# Side-chain swaps in a nanobody against a luciferase-like domain

The target was a luciferase-like domain-containing protein from Actinomycetes.

Target sequence: MAHCRVPWQNQAPLGPVSACPLSGRRLLNGLRVFPHTESGTIPTWVGVGGSPESVVRTARHGFALMLAIIGGDVARFAPFSELFGRALAEFGQPVRPVGVHAPGHVAATDEQAWEEFLPHLEKTMRKVSAERGFRPPTRAELMRDVAPGGALHVGSPETVARKIADSLRTLGATRFDLKYGMAGMAHAHVL

Starting nanobody, numbered sequentially along the chain: QVQLQESGGGLVQAGGSLRLSCAASGRTLGIDAMGWFRQAPGKEREFVAAVNILLGDTYYADSVKGRFTISRDNAKNTVFLQMNSLKPEDTAVYYCAGWLDSSGGPRSSLADYWGKGTQVTVSS

Computed backbone of the complex, before any changes:
């Protein structure tokens, strides 16, 4: 059974975190290293994907928390944001921001975005599943992750913006980094 | 350090039910999962059930699926094992276990904390 892990630059003090609930199972996210560039006065961000110990360690050091959510329902990760807040308070650290890093794709229409994204996502998932000994997800399972509340932020600019806002609200987060699955380059920020 | 305290063991007739509890105390914020192993006399310790504390995913050994249910009360740092339709082969010492990292699955080699165990005896 593979783990969902998101290695980040500047994460040396944190171990990998797994929370890849594709089809309700935890899966290892070994697909991407997400290089993040600090912008302006934003503090150092540490990416985690499901380890409470890593969240607690991030809080101990007073770093900002980036939640890497690659599949499943976004709301499942709200307890990690809550733990972070409690841990910051326990360690006497100032309040620090929470961010979300999640896959997605933007096109002119929802249908076009999905038609462009799905084949590449399916190919990637078949390759990763074969390498790690999992069955690949079905299209129906992937479609559930595109639906409201799911981790795949795919659609028109309006649909993706609305979904990002909902994800940030759900997690109490103030930053969103959109990862194109194949491209891995897009960033989106909340106003 | 984390301390695990089991309770709820005892003697029960076959077909009966018991509910085990395990309370965690100490530095509990980083616990990823809690669960249960059991060891019958002359046998190796075996996995029974586990639950992720924050995510809520549950795991069961095939021998107990459909009969045992693991649950959690995060406010009390406590997990429960509801054991129904008990059989004589369920007789064992049940140990609570805790993981700081359960991403590899709930296995004895990965558990970081252990309770002292509670005896469950199922009579015919």
């Amino acid at each position: 059974m593979a783990h969902c892990r998101v290695p980040w630059q500047n994460q040396a003090p944190l171990g990998p975190v797994s929370a890849c609930p594709l089809s309700g199972r935890r899966l290892l996210n070994g697909l991407r290293v997400f290089p993040h560039t600090e912008s302006g006065t934003i503090p150092t961000w540490v990416g985690v994907g499901g380890s409470p110990e890593s969240v607690v360690r991030t809080a101990r050091h007073g770093f900002a928390l980036m939640l890497a959510i690659i599949g499943g329902d976004v709301a499942r990760f709200a307890p990690f944001s809550e733990l972070f807040g409690r841990a910051l308070a326990e360690f006497g650290q100032p309040v620090r921001p929470v961010g979300v890093h999640a896959p997605g794709h933007v096109a002119a229409t929802d249908e076009q975005a999905w038609e462009e994204f799905l084949p590449h996502l399916e190919k990637t998932m078949r390759k990763v599943s074969a390498e790690r000994g999992f069955r690949p997800p079905t299209r129906a399972e992937l479609m559930r992750d595109v639906a409201p509340g799911g981790a795949l932020h795919v659609g028109s600019p309006e649909t993706v913006a609305r979904k990002i806002a909902d994800s940030l609200r759900t997690l109490g987060a103030t930053r969103f980094d959109l990862k194109y699955g194949m491209a891995g380059m897009a960033h989106a920020h909340v106003l | 350090q984390v301390q695990l305290q089991e309770s709820g063991g005892g003697l029960v007739q076959a077909g009966g039910s018991l509910r085990l509890s395990c309370a965690a105390s100490g530095r509990t914020l980083g616990i990823d999962a809690m669960g249960w192993f059991r060891q019958a006399p002359g046998k190796e310790r075996e996995f029974v059930a586990a639950v992720n504390i924050l995510l809520g995913d549950t795991y069961y050994a095939d021998s107990v699926k459909g009969r045992f249910t693991i649950s959690r009360d995060n406010a009390k740092n406590t997990v429960f094992l509801q054991m129904n339709s008990l059989k004589p082969e369920d007789t064992a010492v049940y140990y609570c276990a805790g993981w700081l990292d359960s991403s590899g699955g709930p296995r004895s080699s990965l558990a970081d904390y252990w309770g002292k165990g509670t005896q469950v005896t199922v009579s015919s």

Every structure and binding outcome here came from prediction, and none from measurement.

## CDR2 and CDR3 near the target's Arg76 and Ser18

The first mutant of the binder, Leu55→Gly + Ser103→Pro, was predicted to be severely damaging. In the starting design, Leu55 in CDR2 lay against the target's Arg76, Phe77 and Phe80, while Ser103 in CDR3 only grazed the target's Ser18. The mutant could not be placed reliably on the target. Glycine leaves no side chain to cover the aromatic rings and proline restricts the backbone, so either swap could have been responsible.

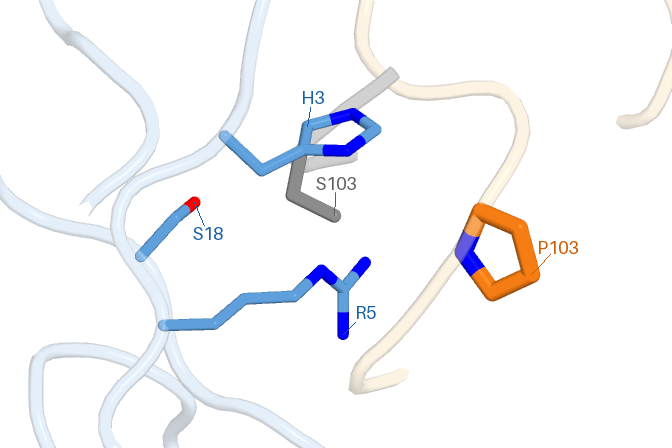
Ser103→Pro overlaid on the earlier pose near His3, Arg5 and Ser18, with the old side chain gray, the new one orange and target residues blue. Here and below, any dashes link polar atoms that lie close in one sampled model; some don't hold up in repeat predictions, and the text doesn't count them.

Asp57→Glu + Ser103→Asn was predicted to destabilize the complex greatly. The binder's Asp57, in CDR2, had formed a salt bridge with the target's Arg76. Glutamate keeps the charge but carries it one methylene further out, and no dependable binding mode emerged. The bridge may have needed the shorter side chain, although the swap at 103 could also have contributed.

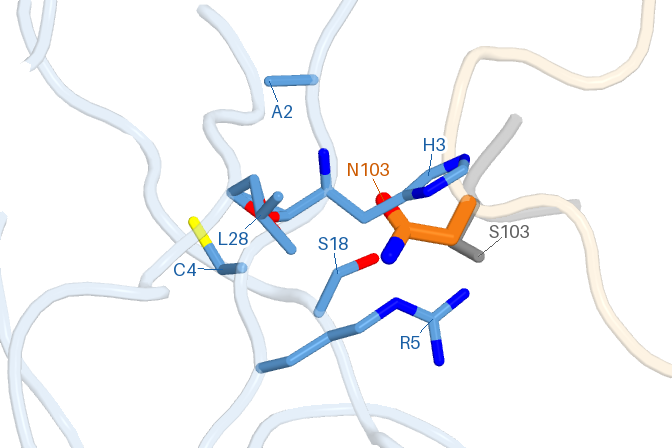
Ser103→Asn overlaid on the earlier pose, near the target's His3, Arg5, Ser18 and Leu28.

For Leu55→Thr + Ser103→Ala, the prediction was much weaker binding. Again the model found no convincing placement. Threonine is shorter and more polar than leucine and would probably cover the target's Phe77 and Phe80 less well, whereas alanine removed only a hydroxyl from a marginal contact. The starting design remained the current lead.

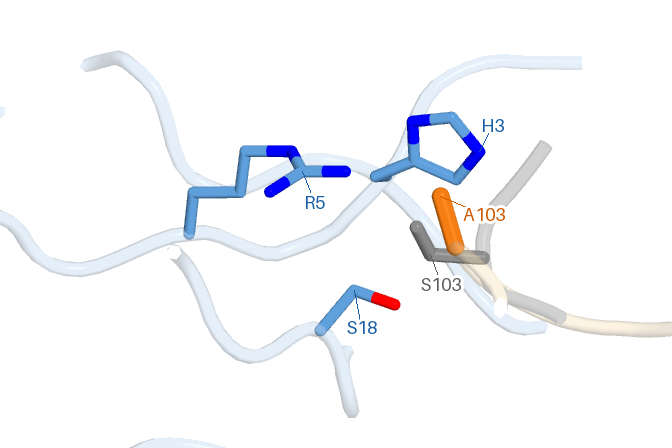
Ser103→Ala overlaid on the earlier pose, near the target's His3, Arg5 and Ser18.

## CDR1 and its neighboring loops

Arg27→Phe + Pro106→Phe was predicted to be advantageous, and this mutant became the current lead. The binder's Arg27, in CDR1, had sat close to the target's Arg60, pairing two positive charges. In the slightly or more broadly rearranged complex, Phe27 rested against the target's Val56 and Phe91. Trading repulsion for hydrophobic contact was a plausible source of the gain. Position 106 in CDR3 made no lasting contact before or after, but an indirect effect could not be excluded.

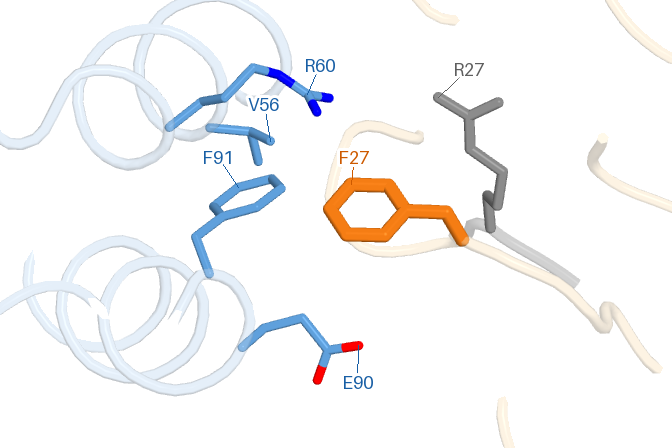
Arg27→Phe among the target's Val56, Arg60, Glu90 and Phe91.

Ile31→Thr + Ser103→Val was predicted to be harmful and was dropped. In CDR1, both isoleucine and threonine at 31 merely brushed the target's Pro52. The binder's Ser103 had no consistent partner in the current lead, and Val103 came only into glancing contact with the target's Arg25 as the binder repositioned. These faint contacts did not explain the loss.

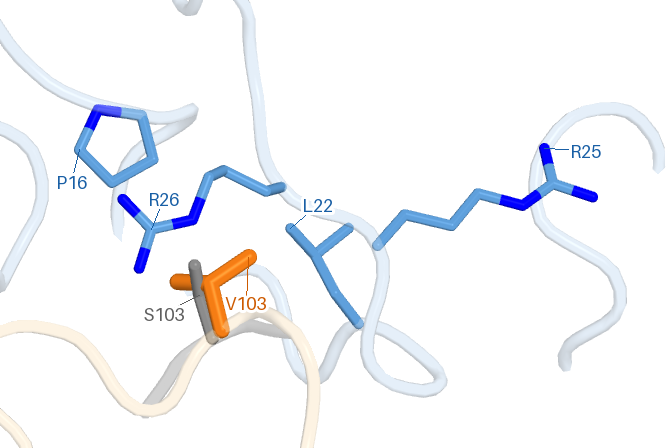
Ser103→Val with the old binder overlaid on the new pose, near the target's Pro16, Leu22, Arg25 and Arg26.

The mutant Ile31→Pro + Leu55→Phe was predicted to weaken binding sharply. In the current lead, Leu55 leaned on the target's Phe80 and Ile31 skimmed its Pro52, but the mutant had no trustworthy pose. Phenylalanine might have fitted poorly where leucine sat, or proline might have distorted CDR1 by constraining the backbone and removing an amide hydrogen.

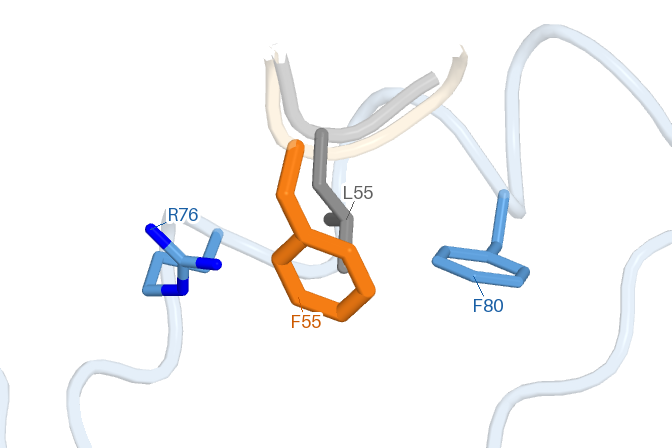
Leu55→Phe overlaid on the earlier pose, beside the target's Arg76 and Phe80.

With Gly30→Asp + Asp57→Phe, the complex was predicted to be far less stable. The binder's Gly30 had lain just within reach of the target's Pro52, Glu53 and Val56, so aspartate would have brought a negative charge close to Glu53. Phenylalanine at 57 also removed the charge that paired with the target's Arg76. Either could account for the failure to find a reliable arrangement.

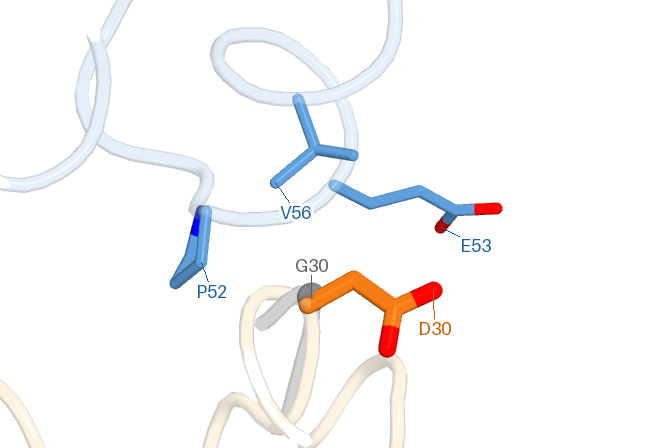
Gly30→Asp next to the target's Pro52, Glu53 and Val56.

## Positions around the target's Phe80 and Arg76

Leu55→Tyr + Leu100→Ile was predicted to be very harmful. The two binder leucines had contacted the target's Phe80 and Glu53, respectively, and the mutant could not be docked with any certainty. Like phenylalanine, tyrosine may have been the wrong shape for position 55 in this background. Isoleucine, which branches nearer the backbone than leucine, may also have disturbed CDR3.

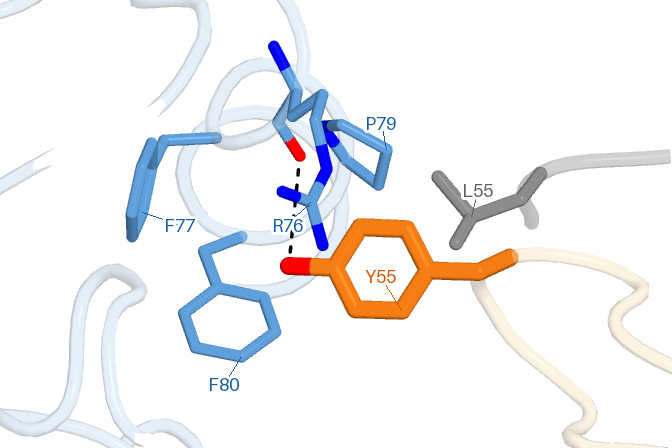
Leu55→Tyr beside the target's Arg76, Phe77, Pro79 and Phe80.

Asn52→Lys + Leu54→Tyr was predicted to strengthen binding, and both swaps entered the current lead. The binder adjusted its position, yet Tyr54 in CDR2 met the same target residues as leucine had: Pro52, Pro79, Phe80 and Leu83. Aromatic rings sit well against proline and phenylalanine, so the broader side chain may have covered this nonpolar patch more fully. The binder's residue 52 had no persistent contact in either form, and its share of the gain was unknown.

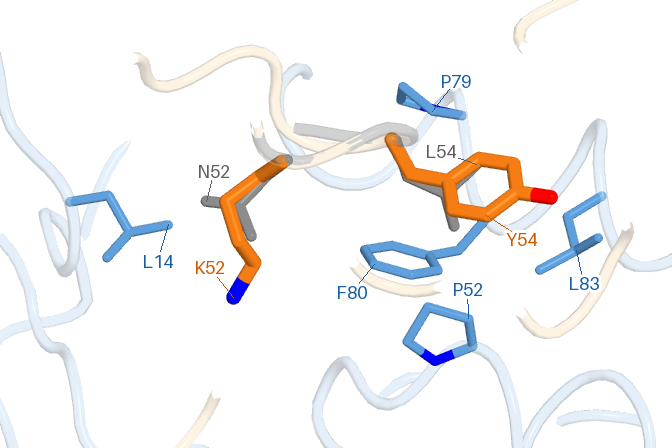
Leu54→Tyr + Asn52→Lys with the old binder overlaid on the new pose, near the target's Pro52, Pro79, Phe80 and Leu83.

Tyr59→Thr + Gly105→Glu was predicted to destabilize the complex, leaving the current lead in place. Neither binder position, 59 in CDR2 or 105 in CDR3, engaged the target consistently before or after. The binder moved, perhaps through altered loop conformations, but the contacts offered no explanation.

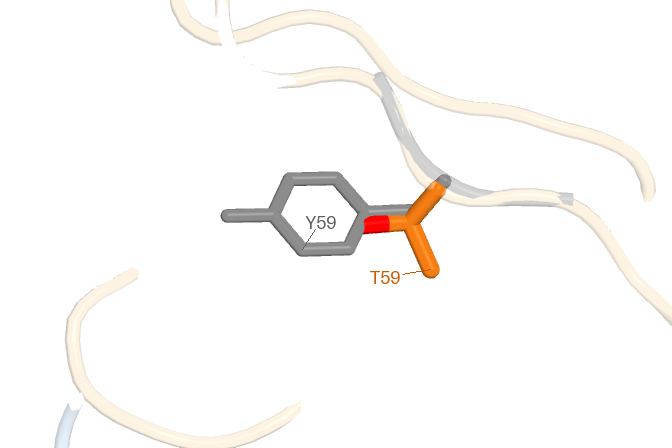
Tyr59→Thr with the old binder overlaid on the new pose and no target residue near enough to draw.

Asp57→Tyr + Tyr59→Gln was predicted to be strongly damaging. The binder settled differently and lost its salt bridge to the target's Arg76, with neither Tyr57 nor Gln59 finding a regular partner. Glutamate, phenylalanine and tyrosine at 57 had now each accompanied a large loss. This suggested that both the charge and the length of aspartate mattered, although each had been tested alongside another swap.

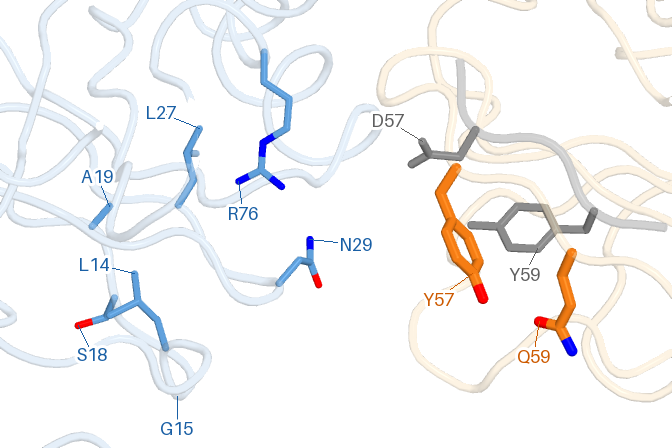
Asp57→Tyr + Tyr59→Gln with target residues including Ser18, Leu27, Asn29 and Arg76.

Weaker binding was predicted for Tyr54→Ile + Arg107→Phe, which was not kept. Despite some movement of the binder, Ile54 still reached the target's Pro52, Pro79, Phe80 and Leu83, and position 107 in CDR3 had no stable contact with either side chain. The contacts alone therefore did not account for the result, though a smaller aliphatic group might have filled the patch less well than the ring.

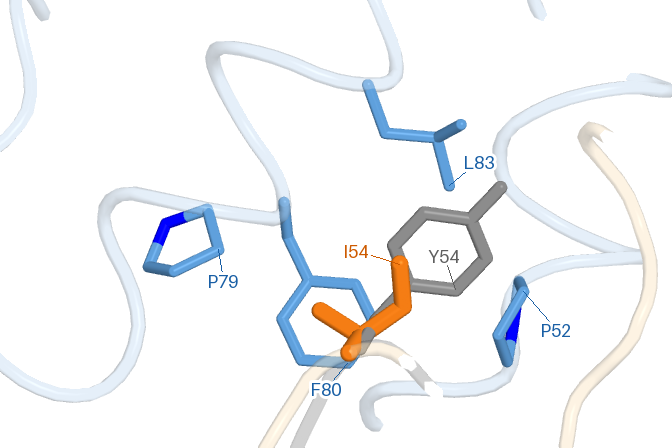
Tyr54→Ile against the target's Pro52, Pro79, Phe80 and Leu83.

## CDR1 and CDR2 across the target's helices

The mutant Leu29→Ile + Gly30→Asn was predicted to be harmful and was set aside. The binder's Leu29 had nestled against the target's Leu83, Arg86 and Ala87. Ile29 kept Leu83 but met Val56 in place of the other two. Asn30 gained a hydrogen bond to the target's Glu53 and closer contact with Val56, while the binder moved and its Phe27 lost the target's Glu90. The new hydrogen bond apparently did not repay the contact lost along the helix bearing Arg86, Ala87 and Glu90.

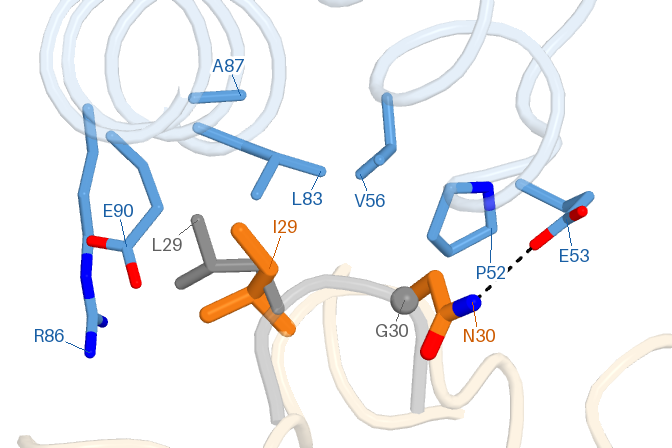
Leu29→Ile + Gly30→Asn among the target's Glu53, Val56, Leu83, Arg86, Ala87 and Glu90.

Phe27→Arg + Tyr54→Leu, which restored two starting residues, was predicted to weaken binding. Phe27 had lain against the target's Val56, Glu90 and Phe91, whereas arginine only grazed Phe91. Leu54 kept the partners of tyrosine, and the binder's Leu29 picked up the target's Glu90 in the altered pose. The loss was consistent with a preference for rings at 27 and 54, without separating the two, and the current lead kept both.

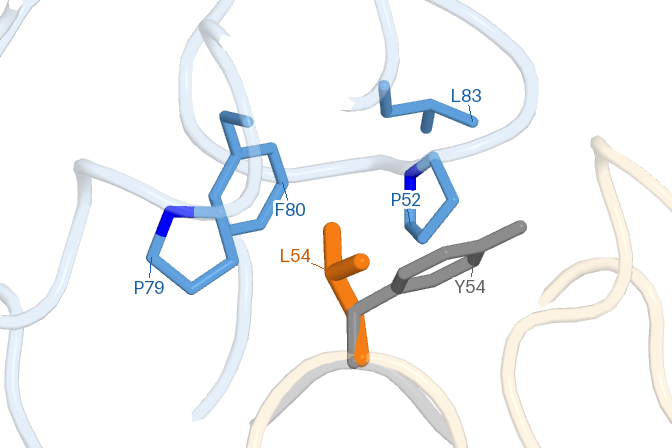
Tyr54→Leu with the old binder overlaid on the new pose, against the target's Pro52, Pro79, Phe80 and Leu83.

Gly30→Ala + Leu55→Trp was predicted to stabilize the complex and was adopted as the current lead. With the binder reseated, Ala30 lay against the target's Val56, which glycine had only skimmed. Trp55 kept leucine's contacts with the target's Arg76 and Phe80, added Phe77 and Gly50, and formed a hydrogen bond to the Gly50 backbone.

The indole ring offers a wide nonpolar face together with an NH donor, a geometry that glycine, threonine, phenylalanine and tyrosine cannot reproduce. That could explain why tryptophan fared differently. However, those residues had been tried in earlier backgrounds with other accompanying swaps, and Ala30 may have supplied part of the gain.

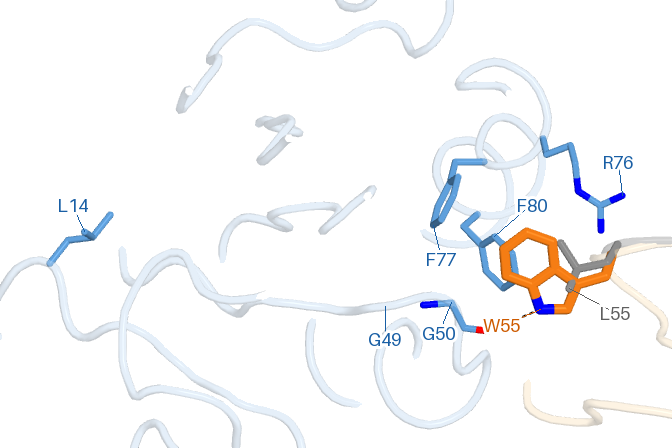
Leu55→Trp near the target's Gly49, Gly50, Arg76, Phe77 and Phe80.

Asp32→Thr + Tyr54→Leu was predicted to be severely damaging and was discarded. The binder's Asp32, in CDR1, and Tyr54 had both rested against the target's Pro52, and without them no credible pose was found. Leucine at 54 had been compatible with a defined pose in earlier designs, so the collapse may have reflected the loss of Asp32 or a poor fit of leucine beside Trp55.

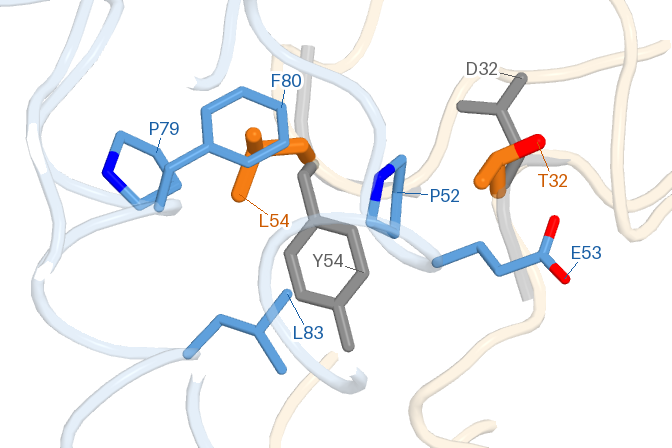
Asp32→Thr + Tyr54→Leu overlaid on the earlier pose, near the target's Pro52, Glu53, Pro79, Phe80 and Leu83.

## The interface as a whole

The best design carried Arg27→Phe + Gly30→Ala + Asn52→Lys + Leu54→Tyr + Leu55→Trp + Pro106→Phe. It was predicted to bind far better than the starting nanobody, and its interface was modelled with confidence.

Final sequence: QVQLQESGGGLVQAGGSLRLSCAASGFTLAIDAMGWFRQAPGKEREFVAAVKIYWGDTYYADSVKGRFTISRDNAKNTVFLQMNSLKPEDTAVYYCAGWLDSSGGFRSSLADYWGKGTQVTVSS

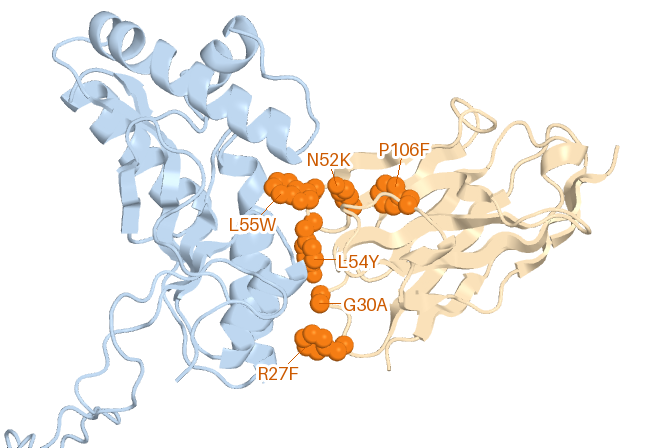
The whole final complex, with the target pale blue, the binder pale orange and side chains that differ from the start as orange spheres.

The predictions favored a largely nonpolar interface carried by CDR1 and CDR2, although paired swaps left each individual preference an inference. In CDR1 they favored an aromatic ring at 27 against the target's Val56, Glu90 and Phe91, and leucine at 29 against its Leu83, Arg86 and Ala87. A small nonpolar residue at 30 suited the target's Val56, and Asp32 was retained beside its Pro52.

In CDR2 they favored tyrosine at 54 over the target's Pro52, Pro79, Phe80 and Leu83. Tryptophan at 55 covered the target's Arg76, Phe77 and Phe80 while hydrogen bonding to its Gly50 backbone, and aspartate at 57 supplied the salt bridge to Arg76. The binder's Lys52 and Phe106 were carried along without an evident interface role.

The predictions argued against a positive charge at 27 near the target's Arg60, aspartate or asparagine at 30, and aliphatic replacements for Tyr54. They also disfavored small residues or single aromatic rings at 55 and every tested replacement of Asp57. Even positions with little direct contact could not be assumed free to vary, since mutants confined to them were also predicted to weaken binding.